# An antibody Fv against a Rieske domain-containing protein

The starting design is an antibody Fv set against a short helix and the neighbouring loops and strands of a Rieske domain-containing protein from Alcanivoracaceae. All structures and binding outcomes here are computational predictions, and none comes from an assay.

Target sequence: MTRGAFLFQRLLRLDQLHDGLKARFRLGRHELLLVCVGTEVFILDARCPHAGADLGRGSLSGYQLRCPGHGQTFDVRAGGRAGQPARYPVVYDGQWLGVEL

Starting design: VH: QVQLVQSGAEVKKPGSSVKVSCKASGGSPFFIYINWVRQAPGQGLEWMGGILISVGIANYAQKFQGRVTITADKSTSTAYMELSSLRSEDTAVYYCARPGPRPSPSHSGMHVWGQGTTVTVSS VL: QSVLTQPPSASGTPGQRVTISCSGSSSNIGLFGVNWYQQLPGTAPKLLIYDNNIRPSGVPDRFSGSKSGTSASLAISGLQSEDEADYYCAAPDDSLDAYVFGGGIKLTVL

Structure prediction before any mutation:
């Protein structure tokens, strides 16, 4: 693994964040979903781990993200665990929020 | 409705510091980004920096780096801007301003403004 | 000098359509949405247009915004005497990692 395999990728400016934000991003082959609940930001794989439905089209209620394909809900706090959407650490740089990929 | 209320006017001597407060109320307490913008008499608007209150991350315009400290108190939804080593050219009205509260990735303008705080620097 | 360039003044007569310009660069207007602010004397600025062409609630539809490349315009149709004010364009700037304003343009209604 080299240093160049993890590069900061900007998603949003800090002044664009709000509670209930659900925004989808495509960075090369990565499809990401940014979700804000209260003061917390979660960055997840946008594809449901079961059938690959677009979680960006699902509903968000509190921490519960509902898959539009099968109606299953995911607690975004559990992201990255088995059976859950992959989760990416949030990185802050200047006026930007993003990920290292 | 969302409001920003600033601390009162200040008269300062050169070389001193001033700290202006900006309290946000009337909206969601989450993800409040406060910008600081100043305007000297007869001059245009100048962005100084801003802060995301919930995380405490501040950003600064290059011109003010080293003289401005922007902080926040999350529990009171209050931002503070402190300008040090004051000079007469720092005489200005200091505004805080923020984006509107409605959810949108395009929600980037400064929709809500404080009333302004006049800071006069004189010997 | 301001990062965004605006002419210092403009004028029009009641009922006229006026266009107020703003010139920037690939690091600001070329990348980000443009915001417009109106400032009446002795008052705080008021957001007039955001994200190039969106009006906040309460802004009359005679105000409209547009963007082409690195330039932006604010158009005011049906000009009224209360439109006499200073107008600022603004945007984020990627190279400065900052929010930038134009120098302001004083609109006089004759």
């Amino acid at each position: 693994m080299t240093r160049g395999a993890f590069l900061f990728q900007r998603l949003l400016r800090l002044d664009q964040l709000h509670d209930g934000l659900k925004a989808r991003f495509r960075l090369g082959r990565h499809e990401l979903l940014l979700v804000c609940v209260g003061t917390e930001v979660f960055i997840l794989d946008a594809r449901c781990p079961h059938a690959g439905a677009d979680l960006g089209r699902g509903s968000l209620s509190g921490y519960q993200l509902r898959c539009p394909g099968h109606g299953q809900t995911f607690d975004v706090r559990a992201g990255g665990r088995a059976g859950q959407p992959a989760r990416y650490p949030v990185v802050y740089d200047g006026q930007w929020l993003g990920v290292e990929l | 409705q969302v409001q920003l209320v600033q601390s009162g006017a200040e008269v300062k001597k050169p070389g001193s510091s001033v700290k202006v407060s900006c309290k946000a109320s009337g909206g969601s307490p989450f993800f409040i980004y406060i910008n600081w913008v100043r305007q000297a008499p007869g001059q245009g608007l100048e962005w100084m920096g801003g802060i995301l209150i919930s995380v405490g991350i501040a950003n600064y315009a290059q011109k003010f780096q080293g003289r401005v400290t922007i902080t926040a108190d999350k529990s009171t939804s209050t931002a503070y801007m402190e300008l040090s080593s004051l000079r007469s050219e720092d005489t200005a009205v200091y505004y805080c301003a923020r984006p509107g509260p409605r959810p949108s990735p395009s929600h980037s303008g400064m929709h809500v403004w404080g009333q302004g705080t006049t800071v006069t620097v004189s010997s | 000098q301001s990062v965004l360039t605006q002419p210092p003044s403009a004028s029009g007569t009641p009922g006229q359509r006026v266009t107020i310009s703003c010139s920037g660069s690939s690091s600001n207007i070329g990348l980000f949405g443009v915001n417009w602010y109106q400032q009446l004397p002795g008052t705080a600025p008021k957001l007039l247009i955001y994200d190039n062409n969106i009006r906040p609630s309460g802004v009359p539809d005679r105000f409209s915004g547009s963007k082409s490349g690195t330039s932006a315009s604010l158009a005011i149709s049906g000009l009224q005497s209360e439109d006499e004010a200073d107008y600022y364009c603004a945007a984020p700037d990627d190279s400065l990692d900052a929010y930038v304003f134009g120098g302001g343009i004083k609109l006089t209604v004759l």

Binder residues are marked HC (heavy chain) or LC (light chain) and numbered sequentially along each chain. Unmarked residues belong to the target.

In CDR-H1, HC F31 lies against target L17, H18, D19, C36, G38, T39 and V41, with HC F30 alongside. HC Y33, HC L52 and HC I57 gather around L14, while CDR-H3 meets D15, Q16 and H18. LC F32 and LC P92 rest on R13, LC D94 forms a salt bridge with R10, and LC D97 hydrogen-bonds to Q95. Each variant is made from the running best and compared with it.

## HC Y33K/LC Y99F

With HC Y33K/LC Y99F, the modelled interface deteriorates sharply, and the starting design stays. HC Y33 originally covers target L14 and D15, while LC Y99 only grazes Q95. The variant cannot be placed reliably on the target, so its contacts are unknown. Losing the ring over L14 is a plausible cause, though the mutations are not tested separately.

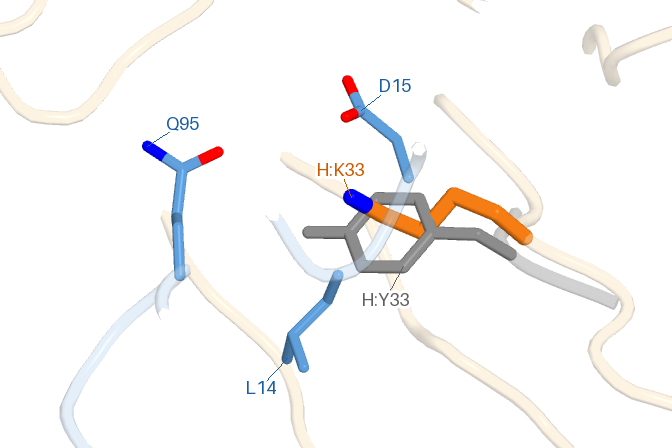
HC Y33K near target L14, D15 and Q95, with the old side chain gray, the new one orange and target residues blue. In every panel, a dashed line is a polar contact in that particular model; some don't hold up in repeat predictions, and the text doesn't count them.

## HC S28A/LC P92G

The modelled interface deteriorates with HC S28A/LC P92G, and both are dropped. HC position 28 makes no lasting contact as serine or alanine. In CDR-L3, glycine gives up the proline's packing against target R13. That loss, perhaps together with a more flexible loop, is the likelier explanation.

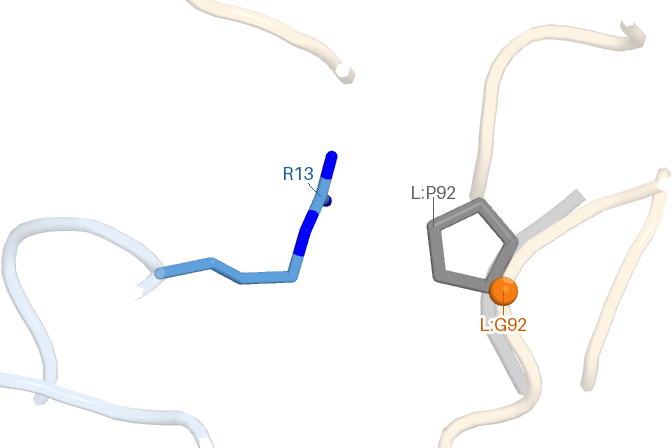
LC P92G beside target R13.

## HC L52V/I57F

HC L52V/I57F leaves the modelled interface essentially unchanged and is not kept. Both CDR-H2 positions still touch target L14, and the phenylalanine retains Y92 while reaching D93. Nearby, HC N59 shifts its packing from Q95 to G94. This hydrophobic patch seems to accept one smaller side chain paired with one larger.

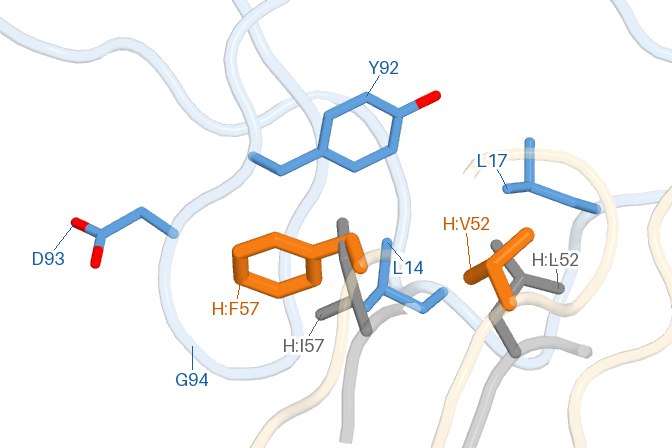
HC L52V/I57F with target L14, L17, Y92, D93 and G94.

## LC D97S

Under LC D97S the modelled interface deteriorates, so the aspartate stays. Serine preserves this CDR-L3 position's backbone hydrogen bond to target Q95 but no longer packs against it, and framework residue HC W47 loses Q95 too. The hydrogen bond alone appears insufficient without close packing around that glutamine.

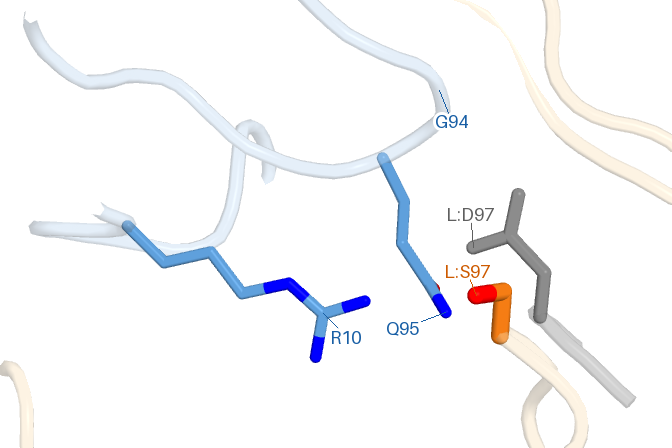
LC D97S with target R10, G94 and Q95.

## HC P101D/H107D

HC P101D/H107D improves the modelled interface and becomes the running best. Both CDR-H3 sites are peripheral: HC position 101 goes from no stable contact to brushing target H18, and HC position 107 trades a glancing contact with D15 for one with Q16. HC I57 also loses L14. These contacts do not explain the gain, which might reflect loop shape or charge and cannot be assigned to either aspartate.

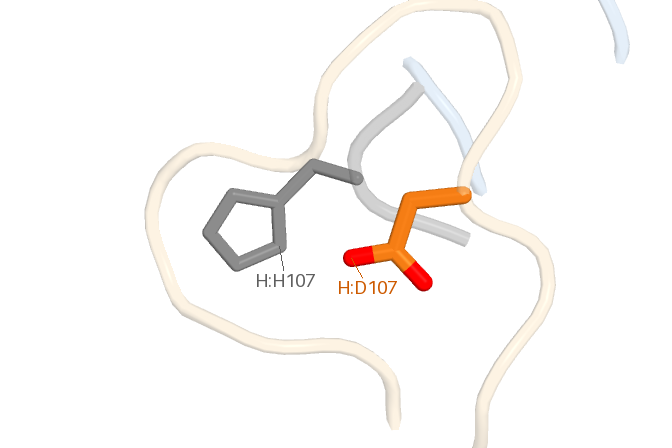
HC H107D, with no target residue near enough to be drawn.

## HC V55K

With HC V55K, the modelled interface improves, and the lysine is carried forward. Valine at this CDR-H2 site leans on target Y92, whereas lysine hydrogen-bonds to the backbone of T39. HC I57 also regains L14. A long side chain ending in a hydrogen-bond donor can reach a backbone carbonyl as valine cannot, which probably contributes to the gain.

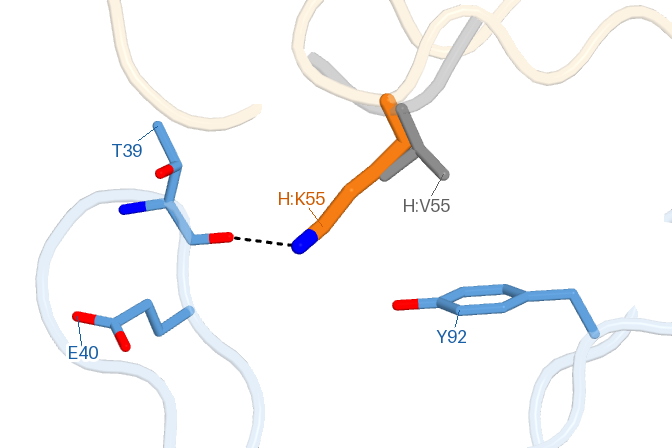
HC V55K among target T39, E40 and Y92.

## HC F31R/P103H

HC F31R/P103H makes the modelled interface deteriorate severely and is discarded. Arginine holds none of the phenylalanine's broad contact with the patch around target L17, C36 and V41, and HC K55 loses its bond to T39. The histidine in CDR-H3 gives up Q16 but adds hydrogen bonds to H18. The likeliest cause is the replacement of a well-seated ring with a charge that is costly to bury.

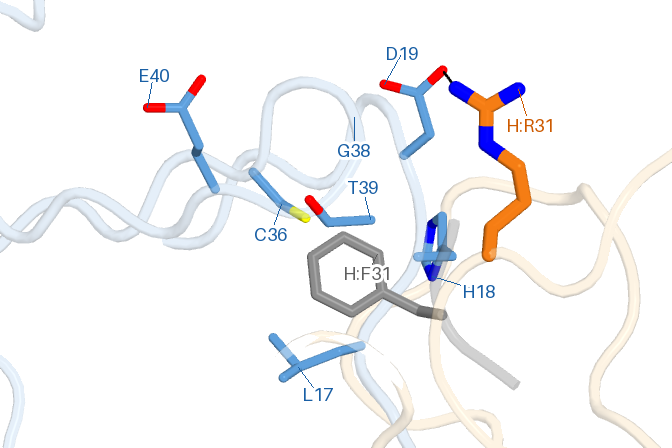
HC F31R with target L17, H18, D19, C36, G38, T39 and E40.

## HC P103Q/P105F

The modelled interface deteriorates with HC P103Q/P105F, so both CDR-H3 prolines remain. HC P103 sits against target Q16 and H18, whereas glutamine only skims D15 and H18. The phenylalanine keeps the contacts of HC P105 with L12 and Q16 and adds L21 and A23, but HC R102 loses H18 and D19. Because proline restricts the backbone, these residues may hold the loop in a shape worth more than the added packing.

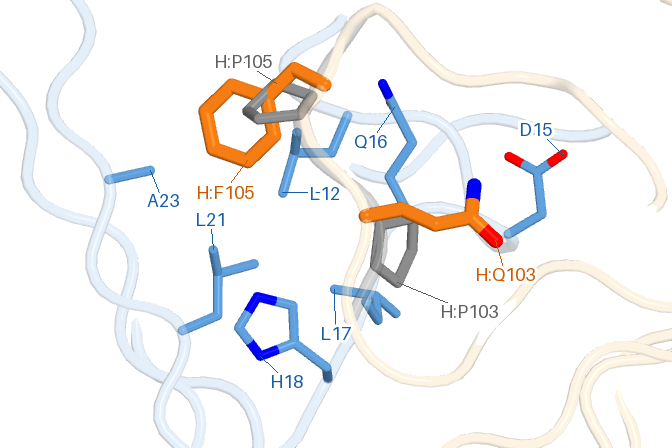
HC P103Q/P105F with target L12, Q16, H18, L21 and A23.

## LC P92F/Y99F

LC P92F/Y99F improves the modelled interface, and both CDR-L3 mutations join the running best. Where proline meets only target R13, LC F92 spans R13, Q95 and W96. LC F99, like the tyrosine before it, makes only faint contact. New hydrogen bonds link HC Y33 to Q95 and LC D97 to W96. An aromatic ring suits the flat faces of arginine and tryptophan, although this variant does not isolate its contribution.

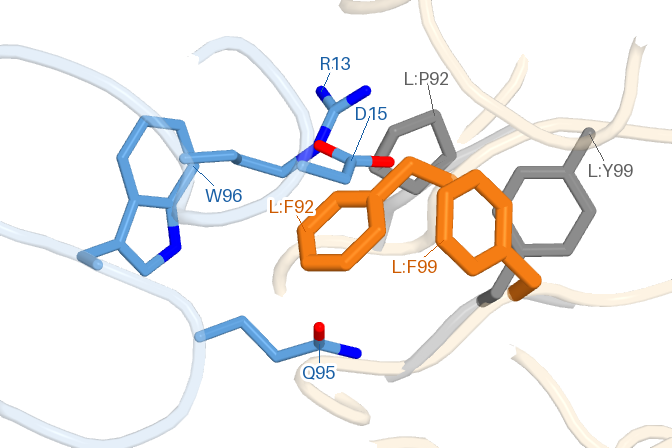
LC P92F/Y99F with target R13, D15, Q95 and W96.

## HC F30G/LC F92Y

After HC F30G/LC F92Y the modelled interface is about the same, and the running best stands. Glycine surrenders most of the contact HC F30 makes with target D19, G38 and T39. The tyrosine keeps R13 and W96, exchanging packing on Q95 for a hydrogen bond to W96. Either the HC F30 ring matters little or the two changes offset each other.

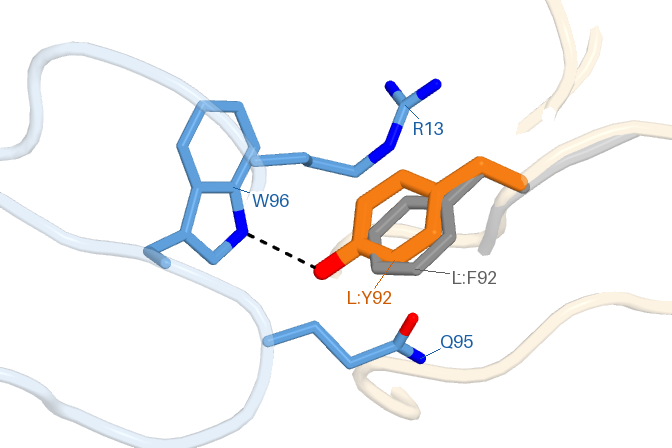
LC F92Y with target R13, Q95 and W96.

## LC F99N

The modelled interface holds steady with LC F99N, which is not adopted. Faint contacts with target R13, D15 and Q95 shrink to Q95 alone, and the hydrogen bonds from HC Y33 to Q95 and LC D97 to W96 disappear. Neither those bonds nor a ring at this position appears essential.

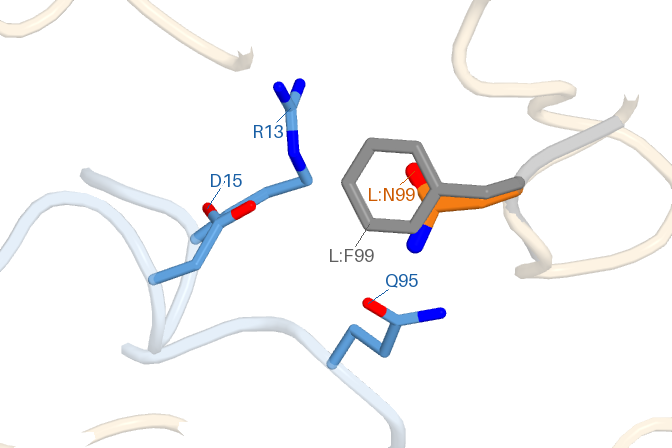
LC F99N near target R13, D15 and Q95.

## HC F30Y/LC F92Y

HC F30Y/LC F92Y makes no clear difference to the modelled interface, so both phenylalanines stay. HC Y30 covers target D19, G38 and T39 as before. LC Y92 again trades Q95 packing for a hydrogen bond to W96, while LC D97 loses its own bond to W96. The hydroxyls seem tolerated, with one polar contact simply replacing another.

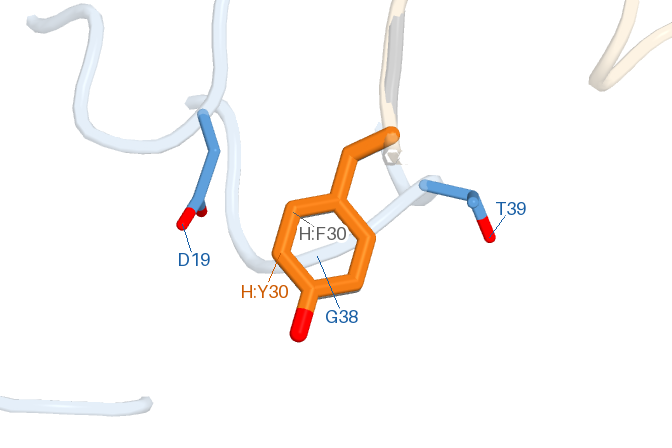
HC F30Y with target D19, G38 and T39.

## LC D94N

With LC D94N, the modelled interface stays level, and the mutation is not carried forward. The salt bridge from CDR-L3 to target R10 becomes a hydrogen bond. A neutral partner apparently serves as well, perhaps because surrounding water weakens the advantage of pairing charges.

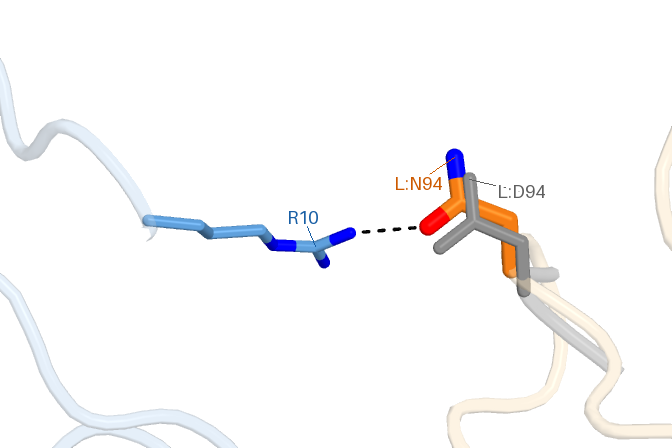
LC D94N beside target R10.

## HC F30R/R102L

The modelled interface deteriorates under HC F30R/R102L, and the pair is set aside. HC R30 retains target T39 but not D19 or G38. In CDR-H3, HC R102 lies against H18 and bonds to the D19 backbone, whereas leucine offers only a bond from its own backbone to H18. HC P103 also loses its packing, and HC P105 its bond to Q16. This suggests a disturbed loop, though either mutation could contribute.

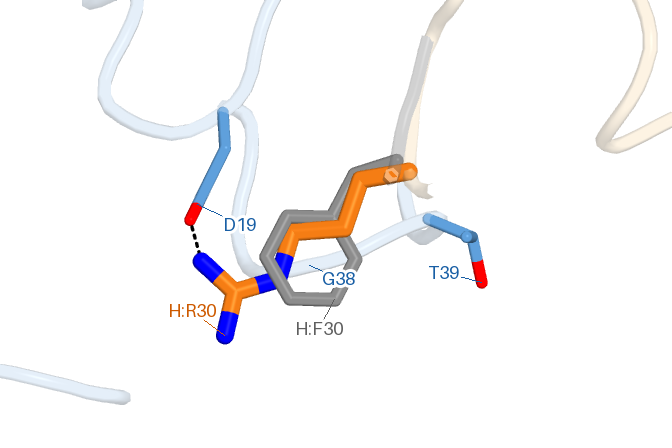
HC F30R with target D19, G38 and T39.

## HC D101Y

HC D101Y causes the modelled interface to deteriorate, and aspartate is retained. Both side chains merely brush target H18, so contacts do not account for the difference. A small or acidic residue may suit the conformation of this part of CDR-H3 better than a bulky ring.

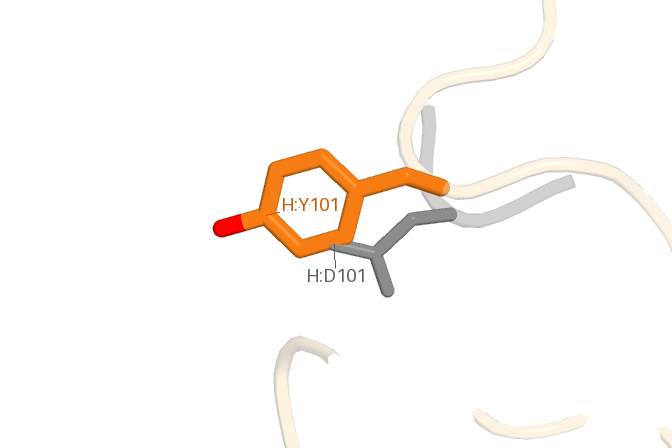
HC D101Y, with no target residue close enough to appear.

## HC F30K/K55V

With HC F30K/K55V the modelled interface deteriorates, and neither mutation is kept. HC K30 touches target D19 and G38 but loses T39. HC V55 returns to Y92, giving up the bond to the T39 backbone, and HC F31 loses D19. Undoing the favorable HC V55K probably explains at least part of the decline.

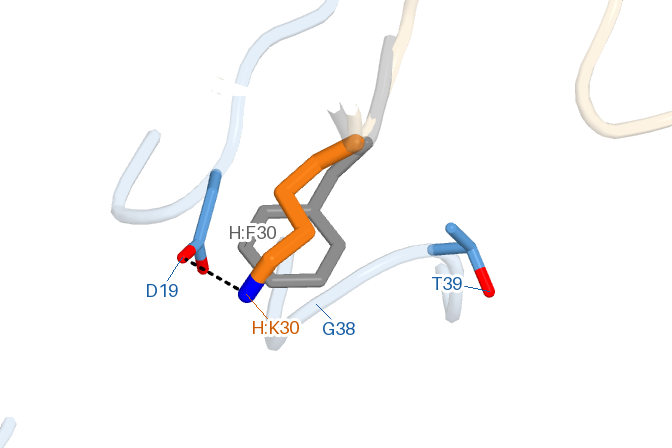
HC F30K with target D19, G38 and T39.

## HC F30R/P103T

For HC F30R/P103T, the modelled interface deteriorates, leaving the running best in place. This time arginine keeps the phenylalanine's contacts with target D19, G38 and T39, although HC F31 exchanges D19 for E40. Threonine replaces the proline's packing on Q16 and H18 with a backbone hydrogen bond to H18. Losing the proline is a plausible cause, but a cost from the arginine cannot be excluded.

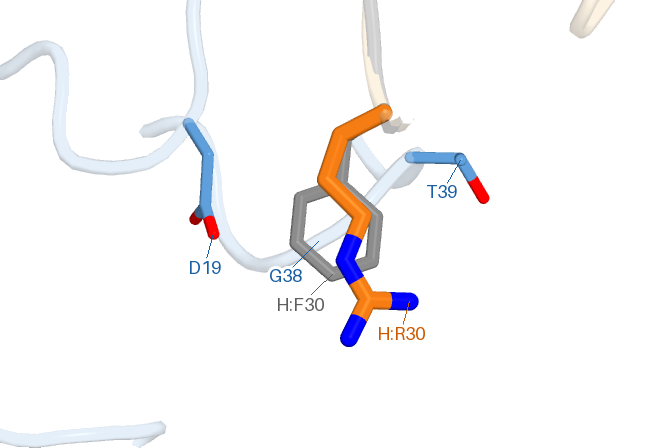
HC F30R beside target D19, G38 and T39.

## The final design

The overall best carries HC V55K/P101D/H107D and LC P92F/Y99F. Its modelled interface is greatly improved over the start and is predicted with confidence.

Final design: VH: QVQLVQSGAEVKKPGSSVKVSCKASGGSPFFIYINWVRQAPGQGLEWMGGILISKGIANYAQKFQGRVTITADKSTSTAYMELSSLRSEDTAVYYCARPGDRPSPSDSGMHVWGQGTTVTVSS VL: QSVLTQPPSASGTPGQRVTISCSGSSSNIGLFGVNWYQQLPGTAPKLLIYDNNIRPSGVPDRFSGSKSGTSASLAISGLQSEDEADYYCAAFDDSLDAFVFGGGIKLTVL

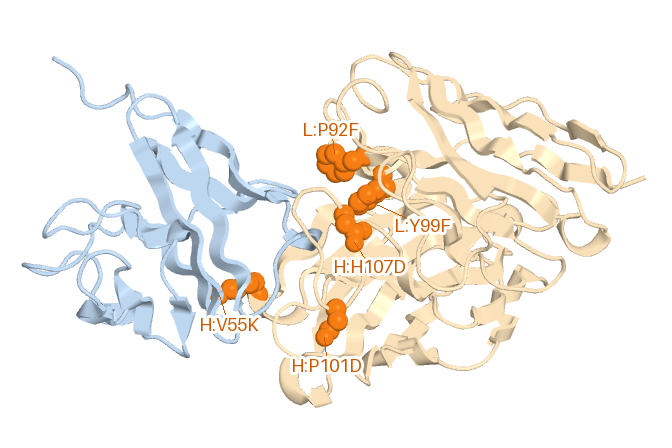
The whole final complex, with the target pale blue, the binder pale orange and side chains that differ from the start as orange spheres.

## What this target wants from a binder

The predictions favor aromatic or hydrophobic side chains on three patches: HC F31 against target L17, C36 and V41; HC Y33, HC L52 and HC I57 around L14; and phenylalanine or tyrosine at LC position 92 against R13 and W96. The largest setbacks accompany a positive charge at HC position 31 or 33, though each comes with a second mutation. Glycine at LC position 92 also looks best avoided.

Around these patches, the predictions favor lysine at HC position 55 to reach the T39 backbone, and aspartate over serine at LC position 97 beside Q95. In CDR-H3, they favor keeping HC R102, HC P103 and HC P105 along target Q16, H18 and D19. Every variant that replaces one of them fares worse, although none does so in isolation. The aspartate pair at HC positions 101 and 107 is favored despite scant contact, and tyrosine at the former is disfavored.

There is more freedom at LC positions 94 and 99, where asparagine leaves predicted binding about the same. HC position 30 accepts glycine or tyrosine alongside LC F92Y, while arginine and lysine there appear only in paired variants whose modelled interface deteriorates.